Side-chain edits in a nanobody directed at a C40 family peptidase

A protein surface that mixes charged and nonpolar side chains poses a problem for a binder, which has to cover the nonpolar groups without leaving nearby charges cut off from water and unpaired. The target, a C40 family peptidase from Methylococcaceae (possibly a single domain of it), presented such a site across its helices and loops. The binder was a 113-residue nanobody (VHH).

Target sequence: MLLVGCASTPPVPEVKRYPPVVTYALSLQGAPYRWGKASPEEGFDCSGFVQHVYAQQGIRIPRTVSEMAVALPQVSKSDLHAGDLVLFNTVRNKASHVGLYIQDRKFIHAPSSRAGKVQISSLENQYWRQRFIGVRRPNGLEE

Starting nanobody: DVQLVESGGGLVQPGGSLRLSCAASESTSKTYFFAWYRQGPGEQRELVAVIPSKGKTNYADSVKGRFTISRDNAKNMVYLLMSNLRPEDTAVYYCNRDFYRPWGQGTQVTVSS

A model of the two together, with the target as the first chain:
């Protein structure tokens, strides 16, 4: 219920300050994983998720992880910022998985049909740590 | 909406060179990425070169040092200069803008020993 004419406002939960790309990505948490899909209505695979999130910011990035690995600027792991793309090798020795970095060694991604949904994972988790291969920073954020 | 037409392919001996061209039907000045892809016989299409409107070009490891992508927004053209060609470079080559799905017909490059 809205209070009209009151000097007080309802308490606002403490919210971490994120770039809009991260805020939007977090709003999609729980969206279903769907191989080959890239929209909230249909669901997402890993690269479709990050492509959609960046498209909502007016920034175009490639559809596949292997394309992102070639096309997007590399950033060292020590220079990792909120919104950066974290790449992983989950299938042989190639870039095959991608997530969007949040903070505190955590990233959001659409991991697999087995996990079923967009969710947050940790770069410190042994599975992801062993498979981490690099960071990419889509250009339009520097404008 | 923008149509891209690839040309400049052909038959070349190993070690040879070709320059591929990509003509856009509309102005290229607002396109952030142009890219060249290729698809060899029985293979999946792969990205080989990317040129952003600002910043550095990037290449797949398999072509780095041999291929050079460039763009000329005044002429609405994108180019791929291919040097020291190898039989494994045999493929249909496709130009692409901003990673949009619709593909043109491409241009065939055949490197025959």
């Amino acid at each position: 219920m809205l209070l009209v004419g009151c000097a007080s406002t309802p308490p606002v939960p403490e919210v971490k300050r994120y770039p809009p790309v991260v805020t939007y990505a977090l709003s999609l948490q729980g969206a279903p994983y769907r191989w080959g899909k890239a929209s909230p209505e249909e669901g997402f695979d890993c690269s479709g998720f990050v492509q959609h999130v960046y498209a909502q910011q007016g920034i175009r990035i490639p559809r596949t992880v292997s394309e992102m690995a070639v096309a997007l600027p590399q950033v060292s792991k020590s220079d990792l910022h909120a919104g950066d793309l974290v790449l992983f090798n989950t299938v042989r020795n190639k870039a095959s998985h991608v997530g969007l970095y949040i903070q505190d060694r955590k990233f959001i991604h659409a991991p697999s049909s087995r996990a079923g949904k967009v969710q947050i994972s940790s770069l410190e988790n042994q599975y992801w740590r062993q498979r981490f291969i690099g960071v990419r920073r889509p250009n339009g954020l520097e404008e | 909406d923008v149509q891209l037409v690839e040309s400049g392919g052909g038959l070349v001996q190993p070690g040879g060179s070709l320059r591929l061209s990509c003509a856009a039907s509309e102005s290229t000045s607002k396109t952030y990425f142009f890219a060249w892809y290729r698809q060899g016989p029985g293979e999946q299409r792969e990205l080989v070169a990317v040129i952003p409107s600002k910043g550095k070009t990037n290449y797949a490891d398999s072509v780095k040092g041999r291929f050079t992508i460039s763009r000329d927004n005044a002429k609405n053209m994108v180019y791929l200069l291919m040097s020291n060609l190898r039989p494994e470079d045999t493929a249909v080559y496709y130009c692409n803008r901003d990673f949009y799905r619709p593909w043109g017909q491409g241009t065939q490059v055949t490197v025959s020993s």

All structures and changes in binding were computed, not measured at the bench. Residues are numbered sequentially along each chain, not by an antibody scheme. Every edit was made in the binder, and each variant was built on, and compared with, the running best, initially the starting nanobody.

Variant 1. For P52→Q/D98→V, the model expected binding to fall sharply. In the starting nanobody, D98 in CDR3 lay against target R60 and formed a salt bridge with it, while P52 in CDR2 had no consistent partner. The variant could not be placed reliably on the target. Valine offers no polar group to an arginine, which may have contributed, but the two edits were not separated. Neither was kept.

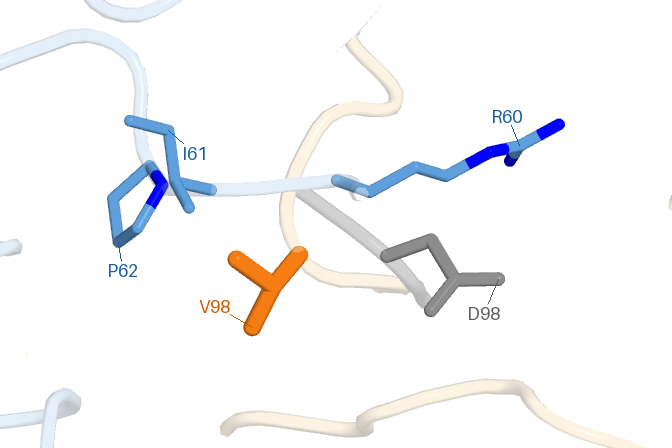
Binder edit D98→V overlaid on the earlier design's pose, with the old side chain in gray, the new one in orange and target R60, I61 and P62 in blue. The close-ups each come from a single predicted structure, whose polar contacts are dashed; the description keeps to bonds found in a majority of the models.

Variant 2. The T31→F/T57→A/Y100→R change seemed to do little to predicted binding. Binder positions 31 (CDR1) and 57 (CDR2) made no stable contact before or after. Y100 in CDR3 had rested against target R60, and its replacement put a second positive charge near that residue. The apparent lack of a penalty suggested a tolerant position, perhaps because water screened the charges. The running best was unchanged.

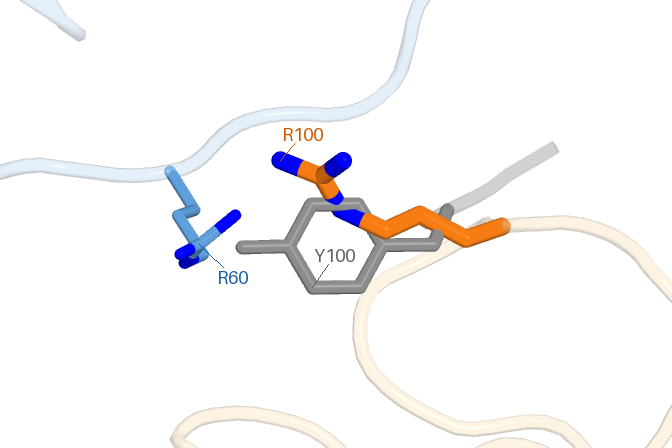
Binder edit Y100→R beside target R60.

Variant 3. The computed estimate was that T31→G left binding about the same. Neither threonine nor glycine engaged the target steadily, although the neighboring binder residue Y32 stopped packing against target N139. That packing therefore appeared to be worth little. The edit was not carried forward.

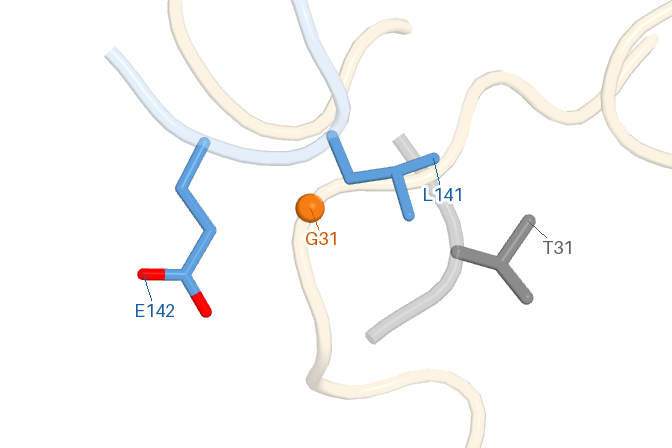
Binder edit T31→G near target L141 and E142, with the old binder overlaid on the new pose.

Variant 4. The modeled complex suggested that K30→R/K54→R/Y100→R, versus the running best, did not appreciably change binding. Binder position 30 in CDR1 stayed out of the interface. In CDR2, K54 had only grazed target N139, whereas R54 formed a salt bridge with target E143. Binder R100 again sat near the like charge of target R60. A gain and a loss may have cancelled, or both may have been negligible. None of the edits was kept.

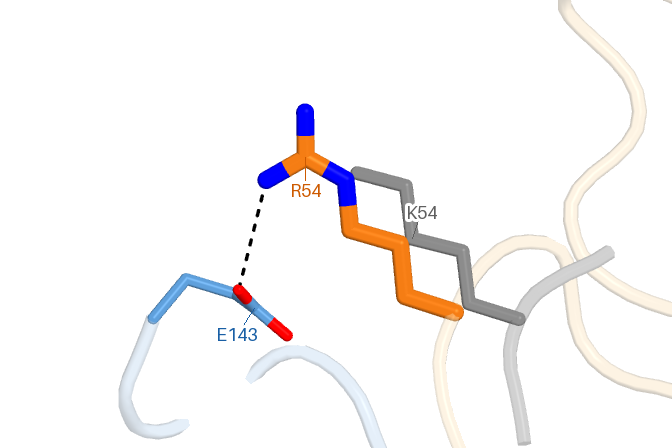
Binder edit K54→R with target E143.

Variant 5. The change was P52→F/D98→F, and the predicted hold on the target was much looser. Binder P52 had no regular contact to lose, but phenylalanine at position 98 could not reproduce the salt bridge to target R60. No dependable binding geometry emerged. A bulky nonpolar ring may suit that polar spot poorly, though removing the CDR2 proline could also have altered its loop. The pair was discarded.

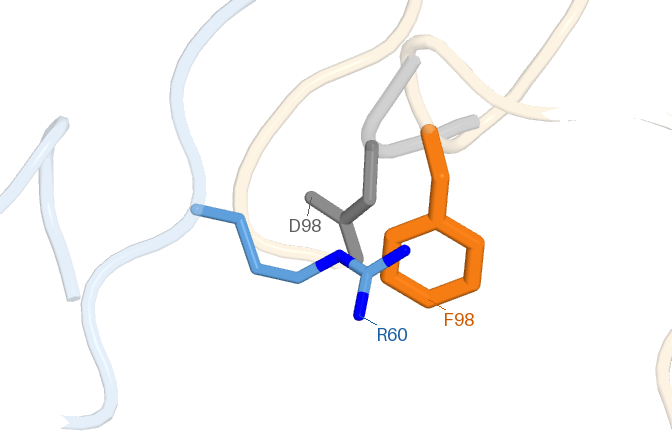
Binder edit D98→F with target R60.

Variant 6. According to the model, F33→L/D98→K/F99→T likely diminished binding greatly. Binder F33 in CDR1 had packed against target L72, and binder F99 in CDR3 against the nonpolar patch of target I61, P62 and A71. The variant's placement was too uncertain for new contacts to be assigned. Threonine would cover less of that patch, and lysine would bring a positive charge toward target R60, but no single edit could be blamed. The starting nanobody remained the running best.

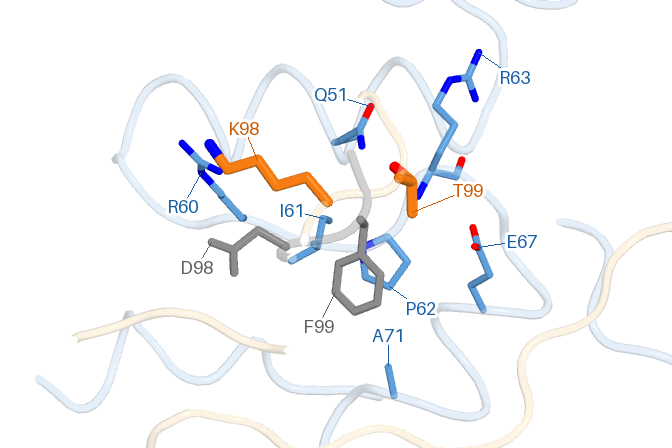
Binder edits F99→T/D98→K overlaid on the earlier pose, among target residues including R60, I61, P62 and A71.

Variant 7. For D98→V/F99→W/Y100→R, binding was expected to drop steeply. These edits replaced the CDR3 stretch that had met target R60, I61, P62 and A71, and the model no longer settled on a trustworthy complex. Since Y100→R had been tolerated in variants 2 and 4, the likelier causes were the nonpolar valine at 98, the larger ring at 99, or both. The edits were dropped.

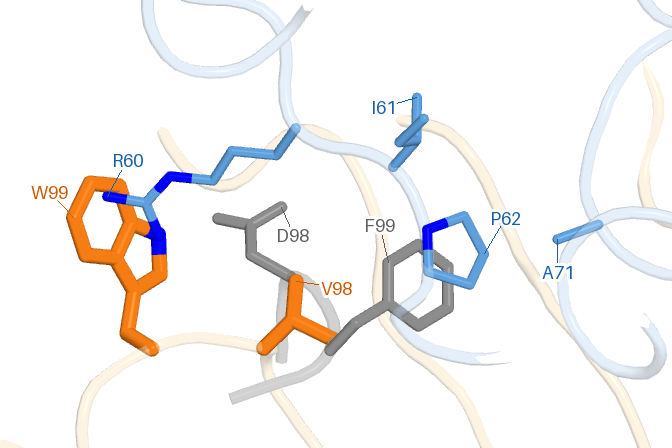
Binder edits F99→W/D98→V overlaid on the earlier pose, with target R60, I61, P62 and A71.

Variant 8. The F33→Y/N58→Y/Y100→T change seemed to hurt predicted binding. Beforehand, binder F33 had contacted target L72, N58 in CDR2 had brushed target V70 and A71, and binder Y100 had leaned on target R60. The new arrangement was uncertain. Added bulk at 33 or 58 may have crowded the target surface around A71, although the effects could not be told apart. The running best stood.

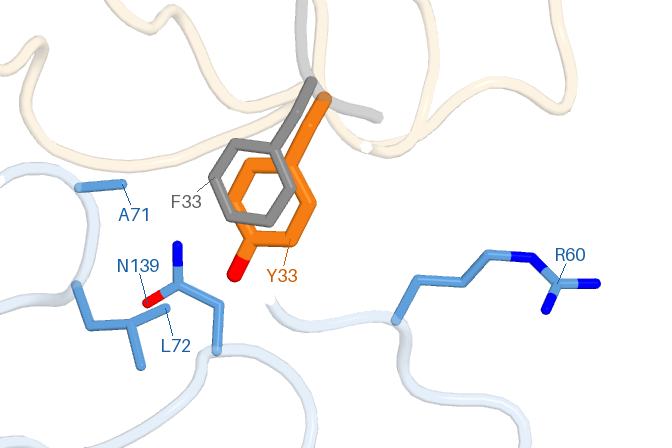
Binder edit F33→Y with target R60, A71, L72 and N139.

Variant 9. The prediction was that S53→P left binding essentially unchanged. The CDR2 serine had no lasting contact, and the proline just reached target N139. Elsewhere, binder framework residue L47 gained packing against target A71, while binder Y32 lost its packing against target N139. The loop apparently accepted proline's restricted backbone, with no net benefit in this setting. The edit was not retained.

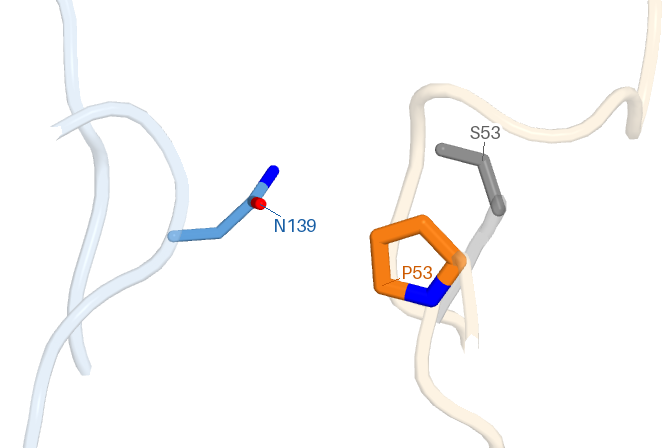
Binder edit S53→P with target N139.

Variant 10. Modeling suggested that F99→V, versus the running best, greatly loosened binding. The phenylalanine had spanned target I61, P62 and A71, and without it the nanobody had no well-defined position. As a lone edit, this tied the loss to binder position 99. Valine is also hydrophobic, so the patch probably required the reach and flat face of the ring as well. F99 stayed.

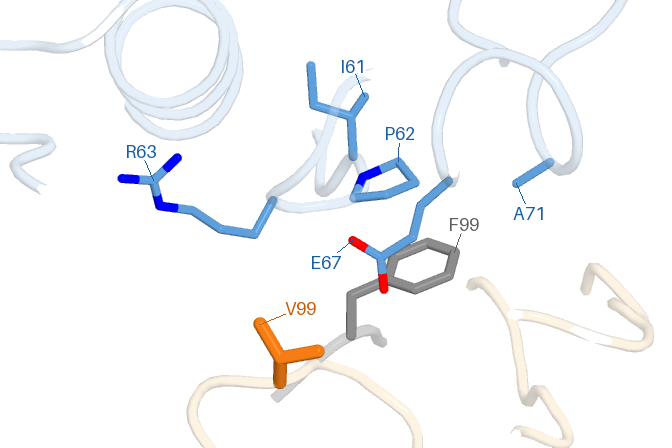
Binder edit F99→V overlaid on the earlier pose, with target I61, P62, R63, E67 and A71.

Variant 11. The change was D98→W, and the computed grip on the target was far weaker. The aspartate's salt bridge to target R60 was removed, and no reliable complex was obtained. An edit at binder position 98 was thus enough to disrupt the modeled interface. Whether the missing charge or the bulk of the indole ring mattered more remained open. The edit was rejected.

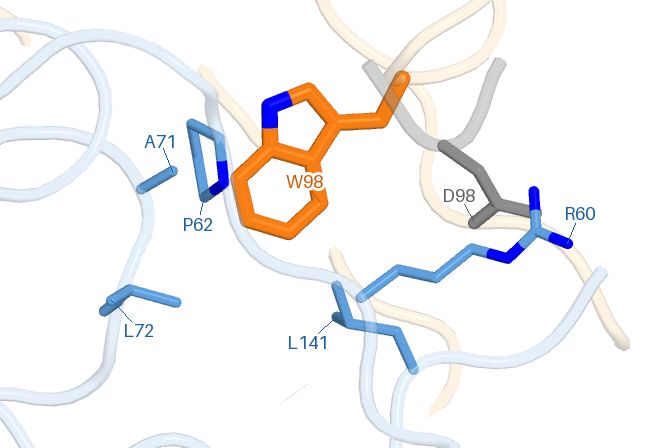
Binder edit D98→W with target R60, P62, A71, L72 and L141.

Variant 12. By the model's account, D98→M/F99→S likely reduced binding by a wide margin. Methionine put a longer, nonpolar chain where aspartate had paired with target R60, and serine removed the ring that had covered target I61, P62 and A71. New contacts could not be read with confidence. In light of variants 10 and 11, either edit might have sufficed, and neither was kept.

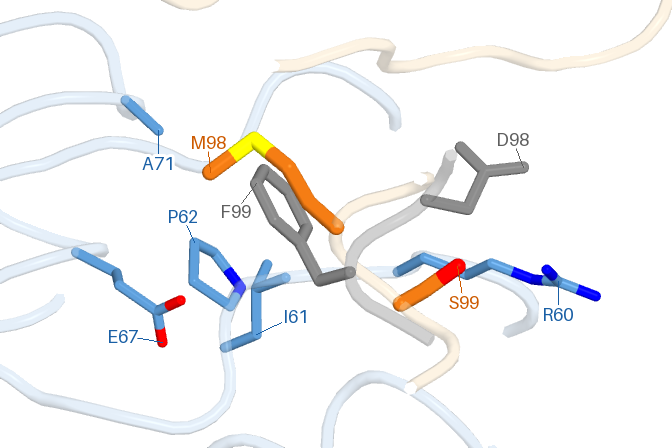
Binder edits D98→M/F99→S overlaid on the earlier pose, with target R60, I61, P62, E67 and A71.

Variant 13. For V50→L/P52→H/D98→Y, the model expected a large fall in binding. V50 in CDR2 had sat against target A71, binder P52 had lacked a steady partner, and binder D98 had paired with target R60. All three side chains grew, and the binding geometry became uncertain. The tyrosine resembled the unfavorable tryptophan of variant 11, though crowding from CDR2 could not be excluded. The starting nanobody was still the running best.

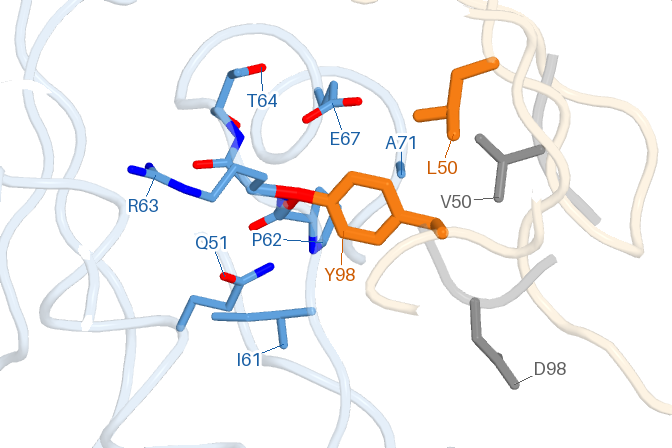
Binder edits D98→Y/V50→L among target residues including I61, P62, E67 and A71.

Variant 14. The Y32→R/F33→L change seemed to help predicted binding greatly. In CDR1, Y32 had packed against target N139 and hydrogen-bonded to it, and F33 had contacted target L72. Afterward, R32 only skimmed target G58, I59 and N139, and L33 lightly touched target A71, against which binder L47 now packed. These sparse contacts did not explain so large a gain. Removing the adjacent aromatic rings may have let the nanobody seat more comfortably, but neither edit was isolated. The variant became the running best.

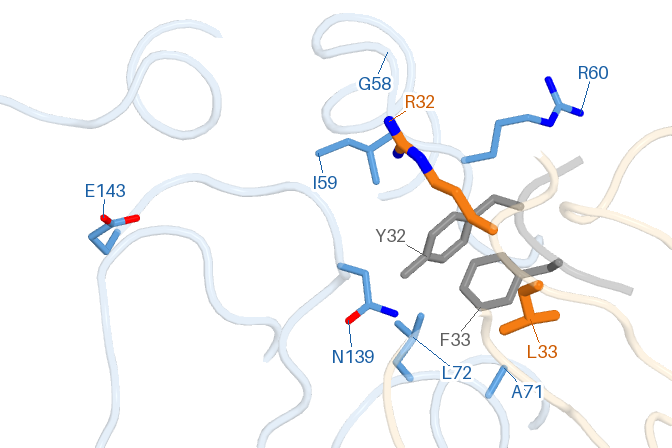
Binder edits Y32→R/F33→L among target residues including G58, I59, A71, L72 and N139.

Variant 15. The computed estimate was that K54→R strengthened binding. The CDR2 lysine had made marginal contact with target N139, and the arginine made no persistent contact at all, so the contacts offered no explanation. Arginine keeps the positive charge and had reached target E143 in variant 4, but that pairing was not established here. The edit joined Y32→R/F33→L in the running best.

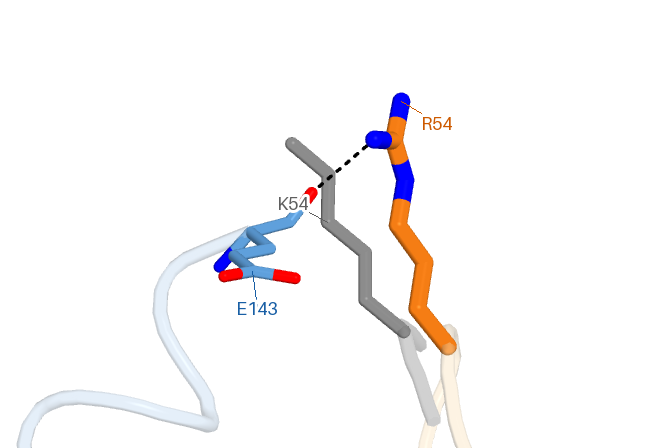
Binder edit K54→R shown with target E143.

Variant 16. The modeled complex suggested that L33→V/S53→P/D98→S, versus the running best, tightened binding. Binder L33 had only grazed target A71 and L141, whereas V33 packed against target L141 and E142 and made a backbone hydrogen bond to E142. Binder P53 rested on target E142 and E143, where serine had made no stable contact. Binder D98 had by now been only lightly touching target R60, while S98 packed against it and hydrogen-bonded to target E142. In addition, binder T31 gained packing and a backbone-to-backbone hydrogen bond with target E143, and binder R32 formed a salt bridge with target E142, although binder N58 lost a hydrogen bond to the backbone of target V70. Together the edits engaged the acidic end of the target chain. A small, neutral, polar serine plausibly admitted a glutamate that aspartate would have repelled, though its own share was unknown. All three edits were carried forward.

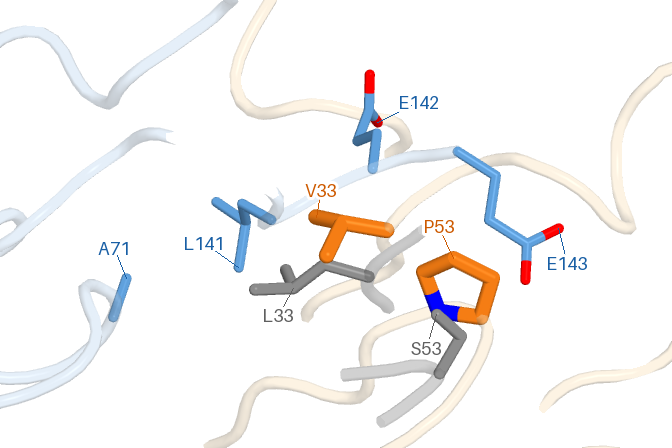
Binder edits L33→V/S53→P with target A71, L141, E142 and E143.

Variant 17. The change was Y100→G, and the predicted hold on the target was neither clearly tighter nor looser. The tyrosine had lain against target Q51 and R60. Glycine scarcely reached R60, and binder S98 also lost its packing there. In line with variants 2 and 4, the ring at position 100 appeared dispensable despite its contacts. The running best kept Y100.

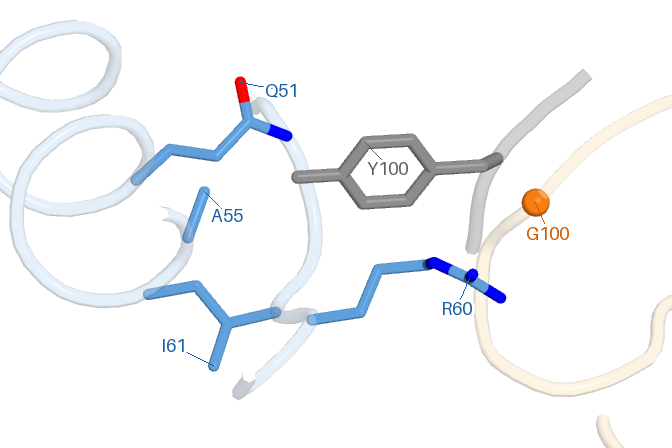
Binder edit Y100→G with target Q51, A55, R60 and I61.

Variant 18. According to the model, R32→I likely diminished binding severely. The arginine had packed against target E142 and formed a salt bridge with it, whereas isoleucine made only glancing contact. The backbone hydrogen bonds from binder T31 to target E143 and from binder V33 to target E142 also disappeared, as did the packing of binder P53 against target E143. The charge pair may therefore have held the end of the target chain where neighboring residues could grip it. R32 was retained.

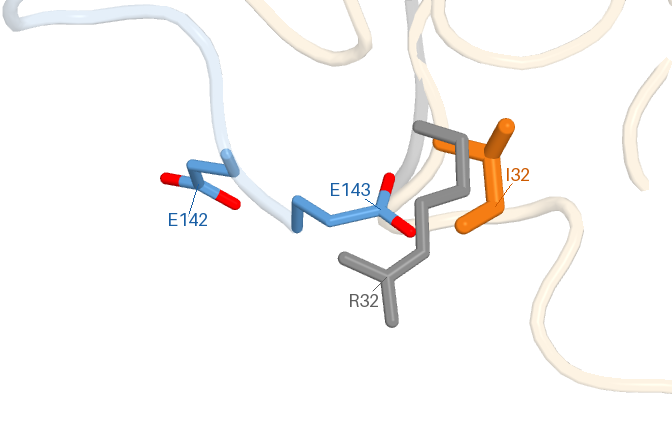
Binder edit R32→I with target E142 and E143.

The best design overall was variant 16, which differed from the start by Y32→R/F33→V/S53→P/K54→R/D98→S. It was predicted to bind far better than the starting nanobody, and its interface was modeled with confidence.

Final nanobody: DVQLVESGGGLVQPGGSLRLSCAASESTSKTRVFAWYRQGPGEQRELVAVIPPRGKTNYADSVKGRFTISRDNAKNMVYLLMSNLRPEDTAVYYCNRSFYRPWGQGTQVTVSS

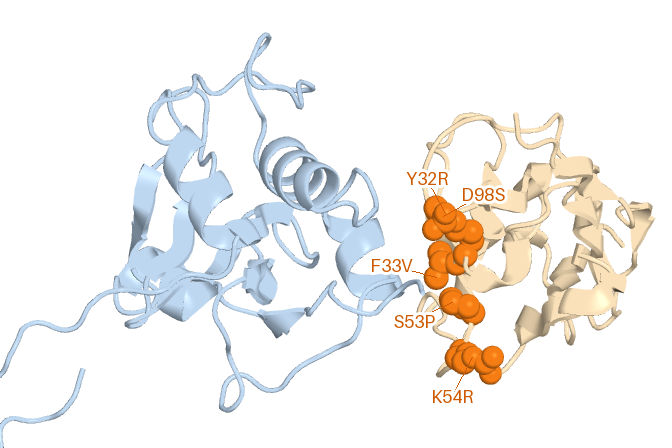
The whole final complex, with the target in pale blue, the binder in pale orange and the side chains that differ from the start as orange spheres.

Taken together, the predictions favored a binder that covered the target's nonpolar patch and also held its acidic chain end. Binder F99 supplied the hydrophobic anchor against target I61, P62, A71 and L141. Beside it, binder L47 packed against target E67 and V70, binder V50 against target A71, and binder Y37 hydrogen-bonded to target E67, although none of these three was edited alone. At the acidic end, the favored residues were arginines at binder positions 32 and 54, which paired with target E142 and E143 respectively in the final model, with the stronger evidence for R32. Compact residues were favored as a group around them: valine at 33, proline at 53 and a small polar serine at 98, with the CDR1 backbone at 31 and 33 providing hydrogen bonds. Binder position 100 was permissive. The predictions disfavored exchanging R32 for the nonpolar isoleucine, every variant that replaced F99, and every variant that put a nonpolar, aromatic or long basic side chain at position 98.